Researcher: The target is a MADF domain-containing protein from Araneoidea: MINSETLIALVHSNPELWDVGNMNYPNKSRRLKAWVCIAEKLGVTVEAAKSRWTNLRDLFRRELKKTLRMVKETGDPNAHEPRWRHFKSMLYLKDQMAKYETANCLQYDESLYPQTILGEP

The starting nanobody, numbered sequentially, is: QVQLQESGGGLVQPGGSLRLSCAASGSISSFNIIGWYRQTPGNQRELVATIIFGAFPYYADSLKGRFTISRENAENTVYLQMNSLKPEDTAIYYCKYAELGFGGPSKSYWGQGTQVTVSS

Computed backbone of the complex, before any changes:
């Protein structure tokens, strides 16, 4: 079982894996090196680490959208507090999620992220 | 423990523009919600615009298209750009800071307010 908080922190420490503005974001060699290092520290395969990350990112996006909808519907930013236990630790993704939400709907699209994460960590 | 410093209000002619600034200092959470409200005498404060977690703007429906909220990422300063101002925009504009408690008490703080007057 992968420790989700440890994975979240390791990805945060490797901006090429999540920050589209990072100079190494399109660099496949740097991204693979980062995933290998993360997988080794977690004692899992690269595929397992990437798969868990994709799941966590999707859960975060979902909880974030629910929070934003509740603020819109009620006009009260405190009306809904995110309850998913990893929400706080994943909020560093907020700027990337803002760009994604503006560009397209829920479907994951490689054209919006030159270094796709879906199906490949 | 959060202090808010508003600035940028003043007198402007109809059709003019103003940019309000709200600088937040102290123990600032990354889970903050910072926004602008306005108030005329005898009325409740009404939401103008808010920026959620520093990344997600939301606007009152009646003000769409004329006002833009934005944030200076490194400095916890939120701006309200007000264009095409009308006399009915005359009000005291207040900055409000709120943050989620995540099991603890939520916190919110109001600024002192800055007067915006739109008059010929």
């Amino acid at each position: 079982m992968i420790n989700s908080e440890t994975l979240i922190a390791l990805v945060h420490s490797n901006p090429e894996l999540w920050d589209v503005g990072n100079m190494n974001y399109p660099n496949k060699s740097r991204r693979l090196k980062a995933w290998v290092c993360i997988a080794e520290k977690l004692g899992v395969t690269v595929e397992a680490a990437k798969s868990r990350w994709t799941n966590l990112r999707d859960l975060f996006r979902r909880e974030l959208k629910k929070t934003l909808r509740m603020v819109k519907e009620t006009g009260d930013p405190n009306a809904h507090e995110p309850r998913w236990r990893h929400f706080k630790s994943m909020l560093y993704l907020k700027d990337q999620m803002a760009k994604y939400e503006t560009a397209n709907c829920l479907q994951y699209d490689e054209s919006l992220y030159p270094q796709t994460i879906l199906g490949e960590p | 423990q959060v202090q808010l410093q508003e600035s940028g209000g003043g007198l402007v002619q109809p059709g003019g523009s103003l940019r309000l600034s709200c600088a937040a200092s102290g123990s600032i959470s990354s889970f903050n919600i910072i926004g602008w409200y306005r108030q005329t005498p005898g009325n409740q404060r009404e939401l103008v615009a808010t920026i959620i977690f520093g990344a997600f703007p939301y606007y009152a429906d009646s003000l769409k298209g004329r006002f833009t909220i934005s944030r200076e990422n490194a400095e916890n300063t939120v701006y309200l750009q007000m264009n095409s101002l009308k006399p009915e925009d005359t009000a005291i504009y207040y900055c409000k800071y709120a943050e989620l408690g995540f099991g603890g008490p939520s916190k919110s703080y109001w600024g002192q307010g800055t007067q915006v007057t739109v008059s010929s």

Modeller: All structures and effects here are computed, not measured by experiment.

Researcher: The first trial changes the binder's glutamate 99 to leucine, leucine 100 to histidine and glycine 101 to arginine. Is affinity enhanced?

Modeller: No, predicted affinity is diminished. In CDR3, Leu100 rests against target Pro82, whereas histidine only grazes it. Arg101 finds no steady partner, and neighbouring Phe102 loses its packing and backbone hydrogen bond with target Glu81, suggesting a disturbed loop.

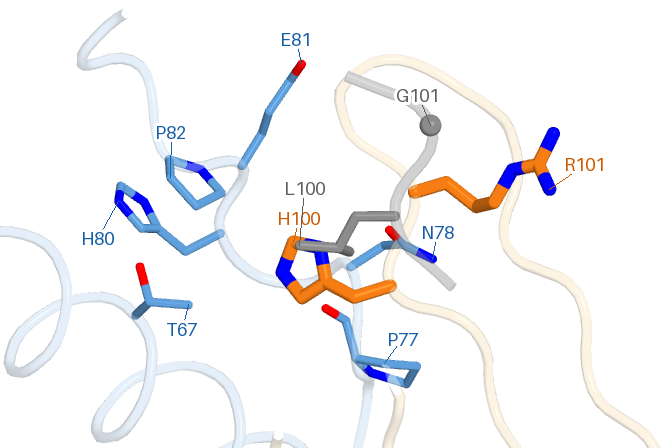
Leucine 100 to histidine and glycine 101 to arginine near target Glu81 and Pro82, with old side chains gray, new ones orange and target residues blue. The close-ups each come from a single predicted structure, whose polar contacts are dashed; only those that persist from model to model count as bonds in the text.

Researcher: Is isoleucine 52 to phenylalanine, with phenylalanine 56 to isoleucine and phenylalanine 102 to glutamate, an upgrade?

Modeller: No, it's a large predicted downgrade, with no reliable binding arrangement. In the incumbent's CDR2, Ile52 touches target Leu68 and Val71, while Phe56 spans target Leu64, Leu68, Lys94, Met97 and Ala98. Reshaping both could spoil that largely hydrophobic fit, and Glu102 might repel target Glu81.

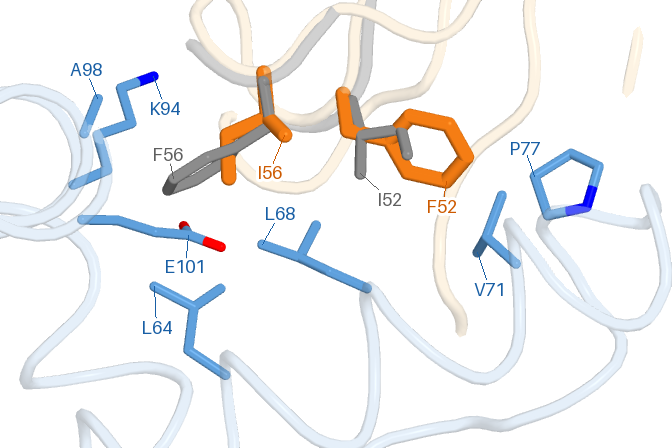
Phenylalanine 56 to isoleucine and isoleucine 52 to phenylalanine, overlaid on the earlier pose by target Leu64, Leu68 and Val71.

Researcher: Can I order serine 30 to aspartate, alanine 55 to valine and alanine 98 to valine without losing binding?

Modeller: Yes, predicted binding holds steady. Val55 adds target Ala98 to its contact with Lys94, and Val98 reaches target Pro77. Asp30 has no steady partner, and Phe102 loses its hold on target Glu81, so gains and losses may cancel.

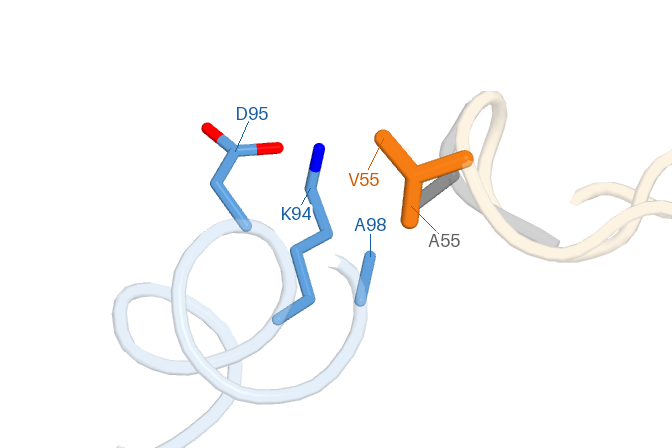
Alanine 55 to valine beside target Lys94, Asp95 and Ala98.

Researcher: With isoleucine 52 to aspartate, glycine 54 to arginine and leucine 100 to aspartate, does it bind more or less avidly?

Modeller: Far less avidly, by prediction, and its placement is uncertain. The aspartates replace hydrophobic side chains facing target Leu68, Val71 and Pro82, where burying charge is probably costly. Gly54 had no steady contact to lose.

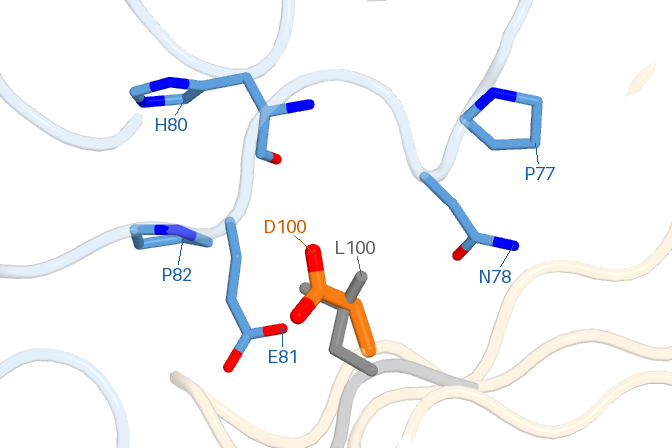
Leucine 100 to aspartate, overlaid on the earlier pose near target Glu81 and Pro82.

Researcher: Does serine 30 to aspartate with tyrosine 58 to asparagine strengthen binding?

Modeller: Yes, modelled binding strengthens, making this the incumbent. Asn58 keeps tyrosine's contact with target Lys72, and Asp30, like serine, only brushes target Leu91 and Lys94. The gains are in CDR3, where Ala98 and Leu100 meet target Pro77 and Gly101's backbone hydrogen-bonds to target Asn78. The substitutions' own contacts don't explain this.

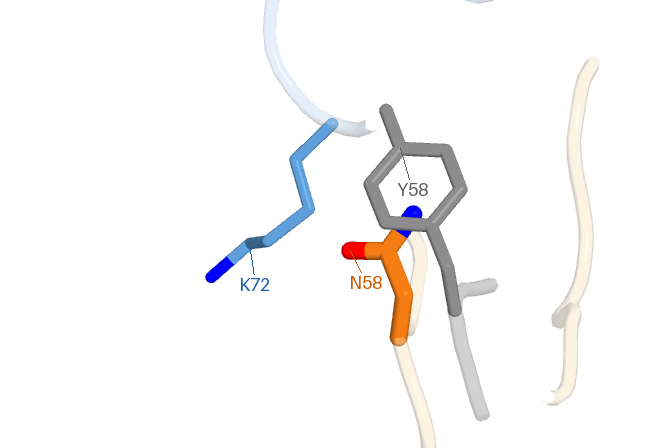
Tyrosine 58 to asparagine beside target Lys72.

Researcher: Do phenylalanine 56 to methionine and phenylalanine 102 to leucine enhance affinity?

Modeller: No, predicted affinity falls sharply, and no convincing pose emerges. Both replacements are hydrophobic, but they may lack the broad ring faces that covered the target's Leu64 and Leu68 patch and its Pro82 and Lys88.

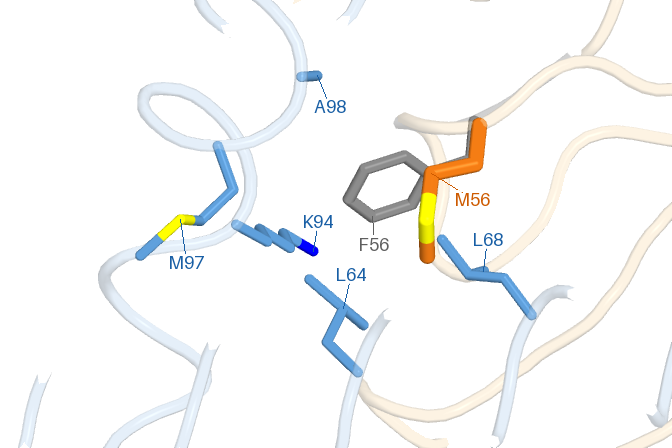
Phenylalanine 56 to methionine, overlaid on the earlier pose near target Leu64, Leu68 and Met97.

Researcher: Is phenylalanine 56 to methionine an upgrade alongside asparagine 58 to glycine and glutamate 99 to glutamine?

Modeller: No, it's a steep predicted downgrade, without a dependable pose. Keeping Phe102 isn't enough, which casts suspicion on Met56, though Gly58 also removes the side chain that met target Lys72.

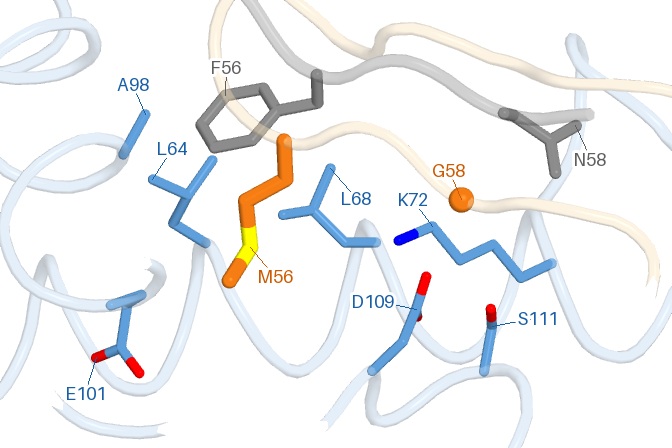
Phenylalanine 56 to methionine and asparagine 58 to glycine, with target Leu64, Leu68 and Lys72.

Researcher: Can I safely order phenylalanine 31 to serine, isoleucine 52 to arginine and alanine 55 to phenylalanine?

Modeller: No, binding is expected to drop heavily, and the placement is unresolved. Serine removes a CDR1 ring lying against target Phe87, Lys88 and Leu91. Arg52 brings charge to a hydrophobic spot, and Phe55 may crowd target Lys94.

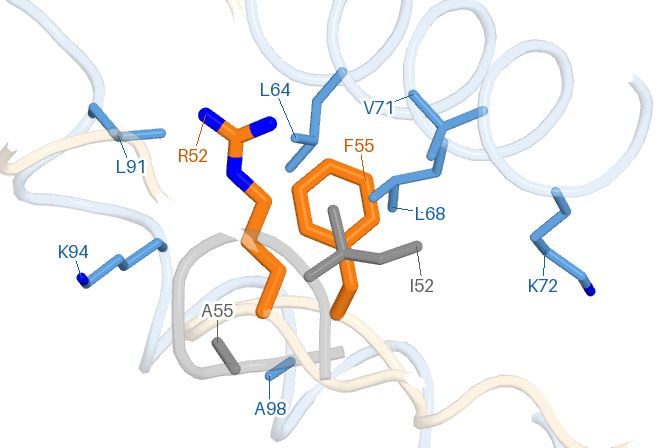
Alanine 55 to phenylalanine and isoleucine 52 to arginine, overlaid on the earlier pose near target Leu68, Val71 and Lys94.

Researcher: How avidly does phenylalanine 56 to valine with asparagine 58 to glutamine bind?

Modeller: Much less avidly in the prediction, with no trustworthy pose. Valine is probably too short to bridge target Leu68 and Met97 as the ring does, although Gln58's share can't be separated.

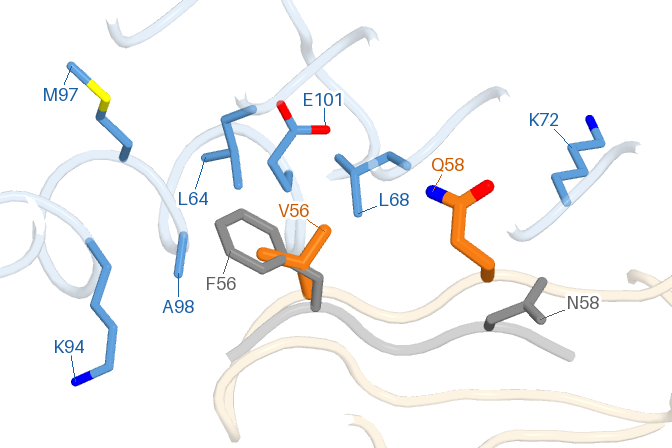
Phenylalanine 56 to valine and asparagine 58 to glutamine, with target Leu68, Lys72 and Met97.

Researcher: Do aspartate 30 to tryptophan, phenylalanine 56 to tyrosine and glycine 101 to asparagine strengthen binding?

Modeller: No, predicted binding stays about the same, so the incumbent remains. The pose changes, though. Tyr56 leaves the old patch for target Lys72 and Leu106, hydrogen-bonding to the latter's backbone. Trp30 meets target Ala98 and Lys99, while position 101 loses its bond to target Asn78. This doesn't show that tyrosine fits the original site.

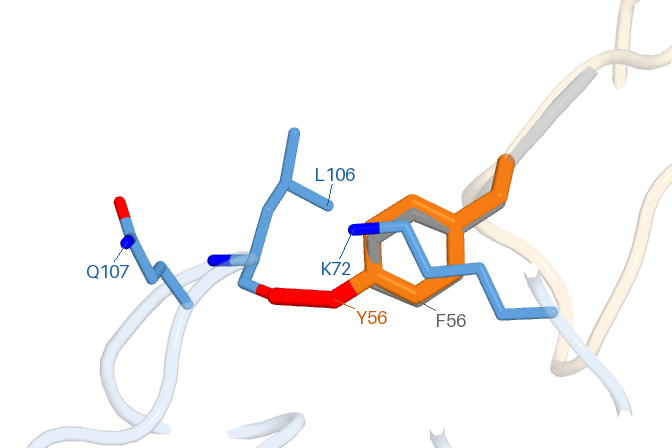
Phenylalanine 56 to tyrosine near target Lys72 and Leu106, with the old binder overlaid on the new pose.

Researcher: Do alanine 98 to valine, leucine 100 to tyrosine and phenylalanine 102 to tyrosine enhance affinity?

Modeller: Yes, predicted affinity is enhanced, and this becomes the incumbent. Tyr100 keeps leucine's contacts with target Pro77 and Pro82 and adds hydrogen bonds to the backbone of target Pro77 and His80. A ring bearing a hydroxyl plausibly suits this stretch of prolines and exposed backbone. Val98 additionally reaches target Asn78, while Tyr102 keeps its backbone bond to target Glu81 and lies against target Phe87 and Lys88. No substitution can take sole credit.

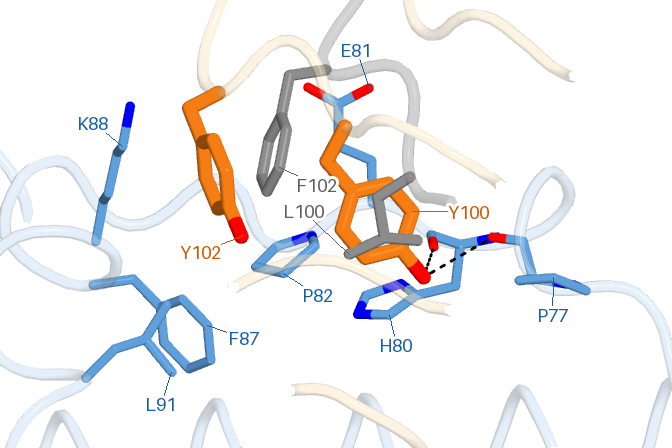
Leucine 100 to tyrosine and phenylalanine 102 to tyrosine, with target Pro77, His80, Glu81 and Phe87.

Researcher: Is phenylalanine 53 to serine, with phenylalanine 56 to leucine and glycine 101 to serine, an upgrade?

Modeller: No, it's a major predicted downgrade, lacking a credible pose. Phe53 covered target Leu64, Thr67, Phe87 and Leu91. Removing it along with the Phe56 ring probably strips much of the hydrophobic core from the interface.

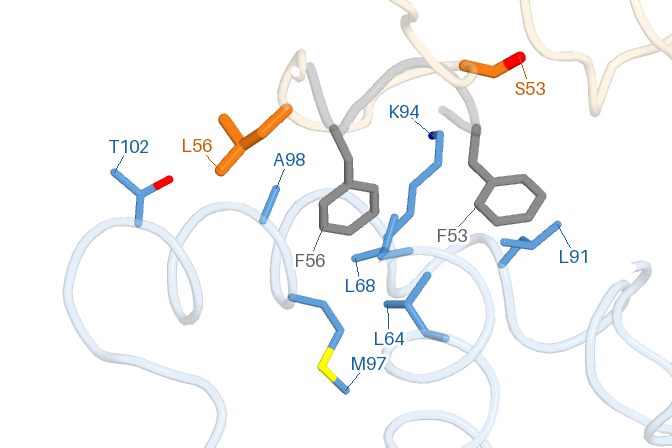
Phenylalanine 56 to leucine and phenylalanine 53 to serine, overlaid on the earlier pose near target Leu64, Leu68 and Leu91.

Researcher: Can I order alanine 55 to valine, glycine 104 to threonine and serine 106 to glutamine without losing binding?

Modeller: Yes, binding is predicted to improve, and this is the new incumbent. Ser106 hydrogen-bonded to target Glu81; the longer glutamine keeps that bond and adds others to target Asn78's side chain and backbone. Val55 again reaches target Ala98, while Thr104 has no steady contact. Valine 55 appeared earlier in a neutral trial, so Gln106 may matter more, though neither is isolated.

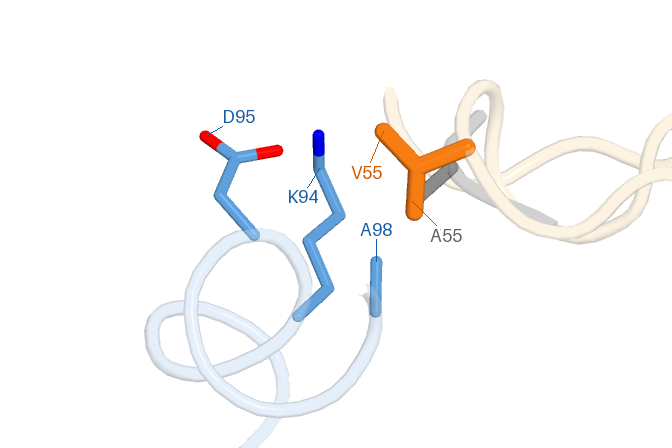
Alanine 55 to valine, with target Lys94, Asp95 and Ala98.

Researcher: With tyrosine 100 to leucine, glutamine 106 to serine and serine 108 to glutamate, is binding more or less avid?

Modeller: Far less avid, as modelled. Leu100 loses the hydrogen bond to target Pro77's backbone and only skims the prolines. Ser106 keeps target Glu81 but gives up Asn78, which Glu108 still bonds to as serine did. That points toward the two reversions.

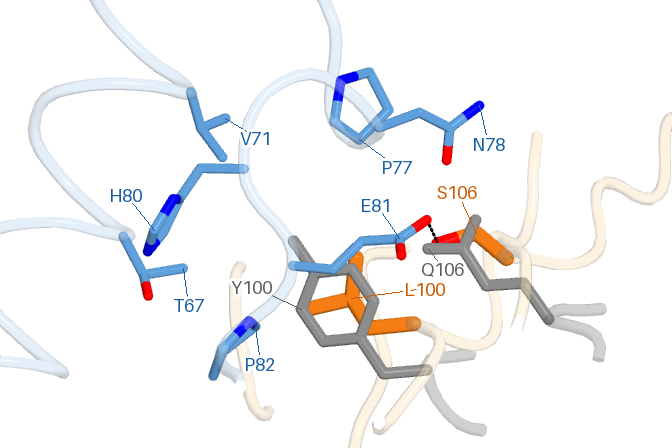
Tyrosine 100 to leucine and glutamine 106 to serine, with target Pro77, Asn78 and Glu81.

Researcher: Do phenylalanine 31 to tryptophan, isoleucine 52 to leucine and valine 98 to histidine strengthen binding?

Modeller: No, predicted binding gets much weaker. Trp31 spreads onto target Pro82, Phe87 and Lys88, but Tyr102 loses target Phe87. Leu52 trades target Val71 for Thr67. His98 hydrogen-bonds to target Asn78, yet neither it nor Tyr100 now packs against target Pro77. The new contacts may come at the expense of better ones.

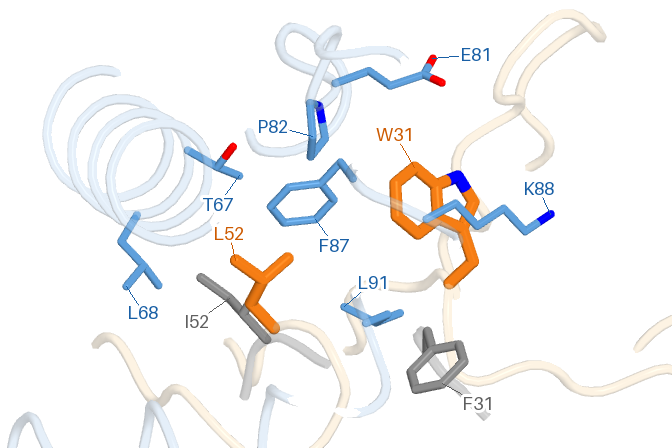
Phenylalanine 31 to tryptophan and isoleucine 52 to leucine, with target Thr67, Leu68, Phe87 and Lys88.

Researcher: Do isoleucine 52 to phenylalanine, valine 55 to alanine and asparagine 58 to histidine enhance affinity?

Modeller: No, predicted affinity is greatly diminished. Phe52 keeps isoleucine's partners and adds target Pro77, but Ala55 only grazes target Lys94 and Ala98, and His58 moves from target Lys72 to Val71. Framework residues Tyr37 and Leu47 lose target Gly75, perhaps because the added bulk shifts the binder.

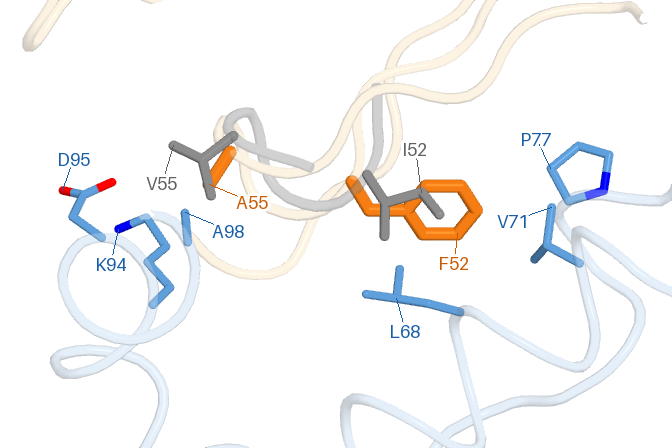
Isoleucine 52 to phenylalanine and valine 55 to alanine, with target Leu68, Val71, Pro77 and Lys94.

Researcher: Which design is best overall?

Modeller: The incumbent carrying Asp30, Val55, Asn58, Val98, Tyr100, Tyr102, Thr104 and Gln106, predicted to bind far better than the start: QVQLQESGGGLVQPGGSLRLSCAASGSISDFNIIGWYRQTPGNQRELVATIIFGVFPNYADSLKGRFTISRENAENTVYLQMNSLKPEDTAIYYCKYVEYGYGTPQKSYWGQGTQVTVSS

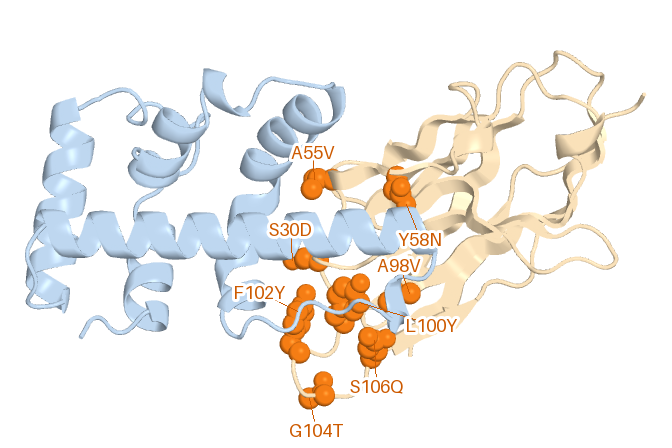
The final complex, with the target pale blue, the binder pale orange and side chains differing from the start as orange spheres.

Researcher: What does this target want from a binder?

Modeller: The predictions favor hydrophobic cover for its helices: binder Phe53 and Phe56 around target Leu64, Ile52 on target Leu68 and Val71, Phe31 on target Leu91, and compact Val55 by target Ala98. Along the target's stretch from Pro77 to Pro82, they favor packing combined with hydrogen bonds, supplied by binder Val98, Tyr100, Gln106 and the backbones of Gly101 and Tyr102.

They argue against putting charge on the hydrophobic contacts, removing the ring at binder position 56 or replacing Ile52. Every trial changed several residues together, so these single-position preferences remain inferences.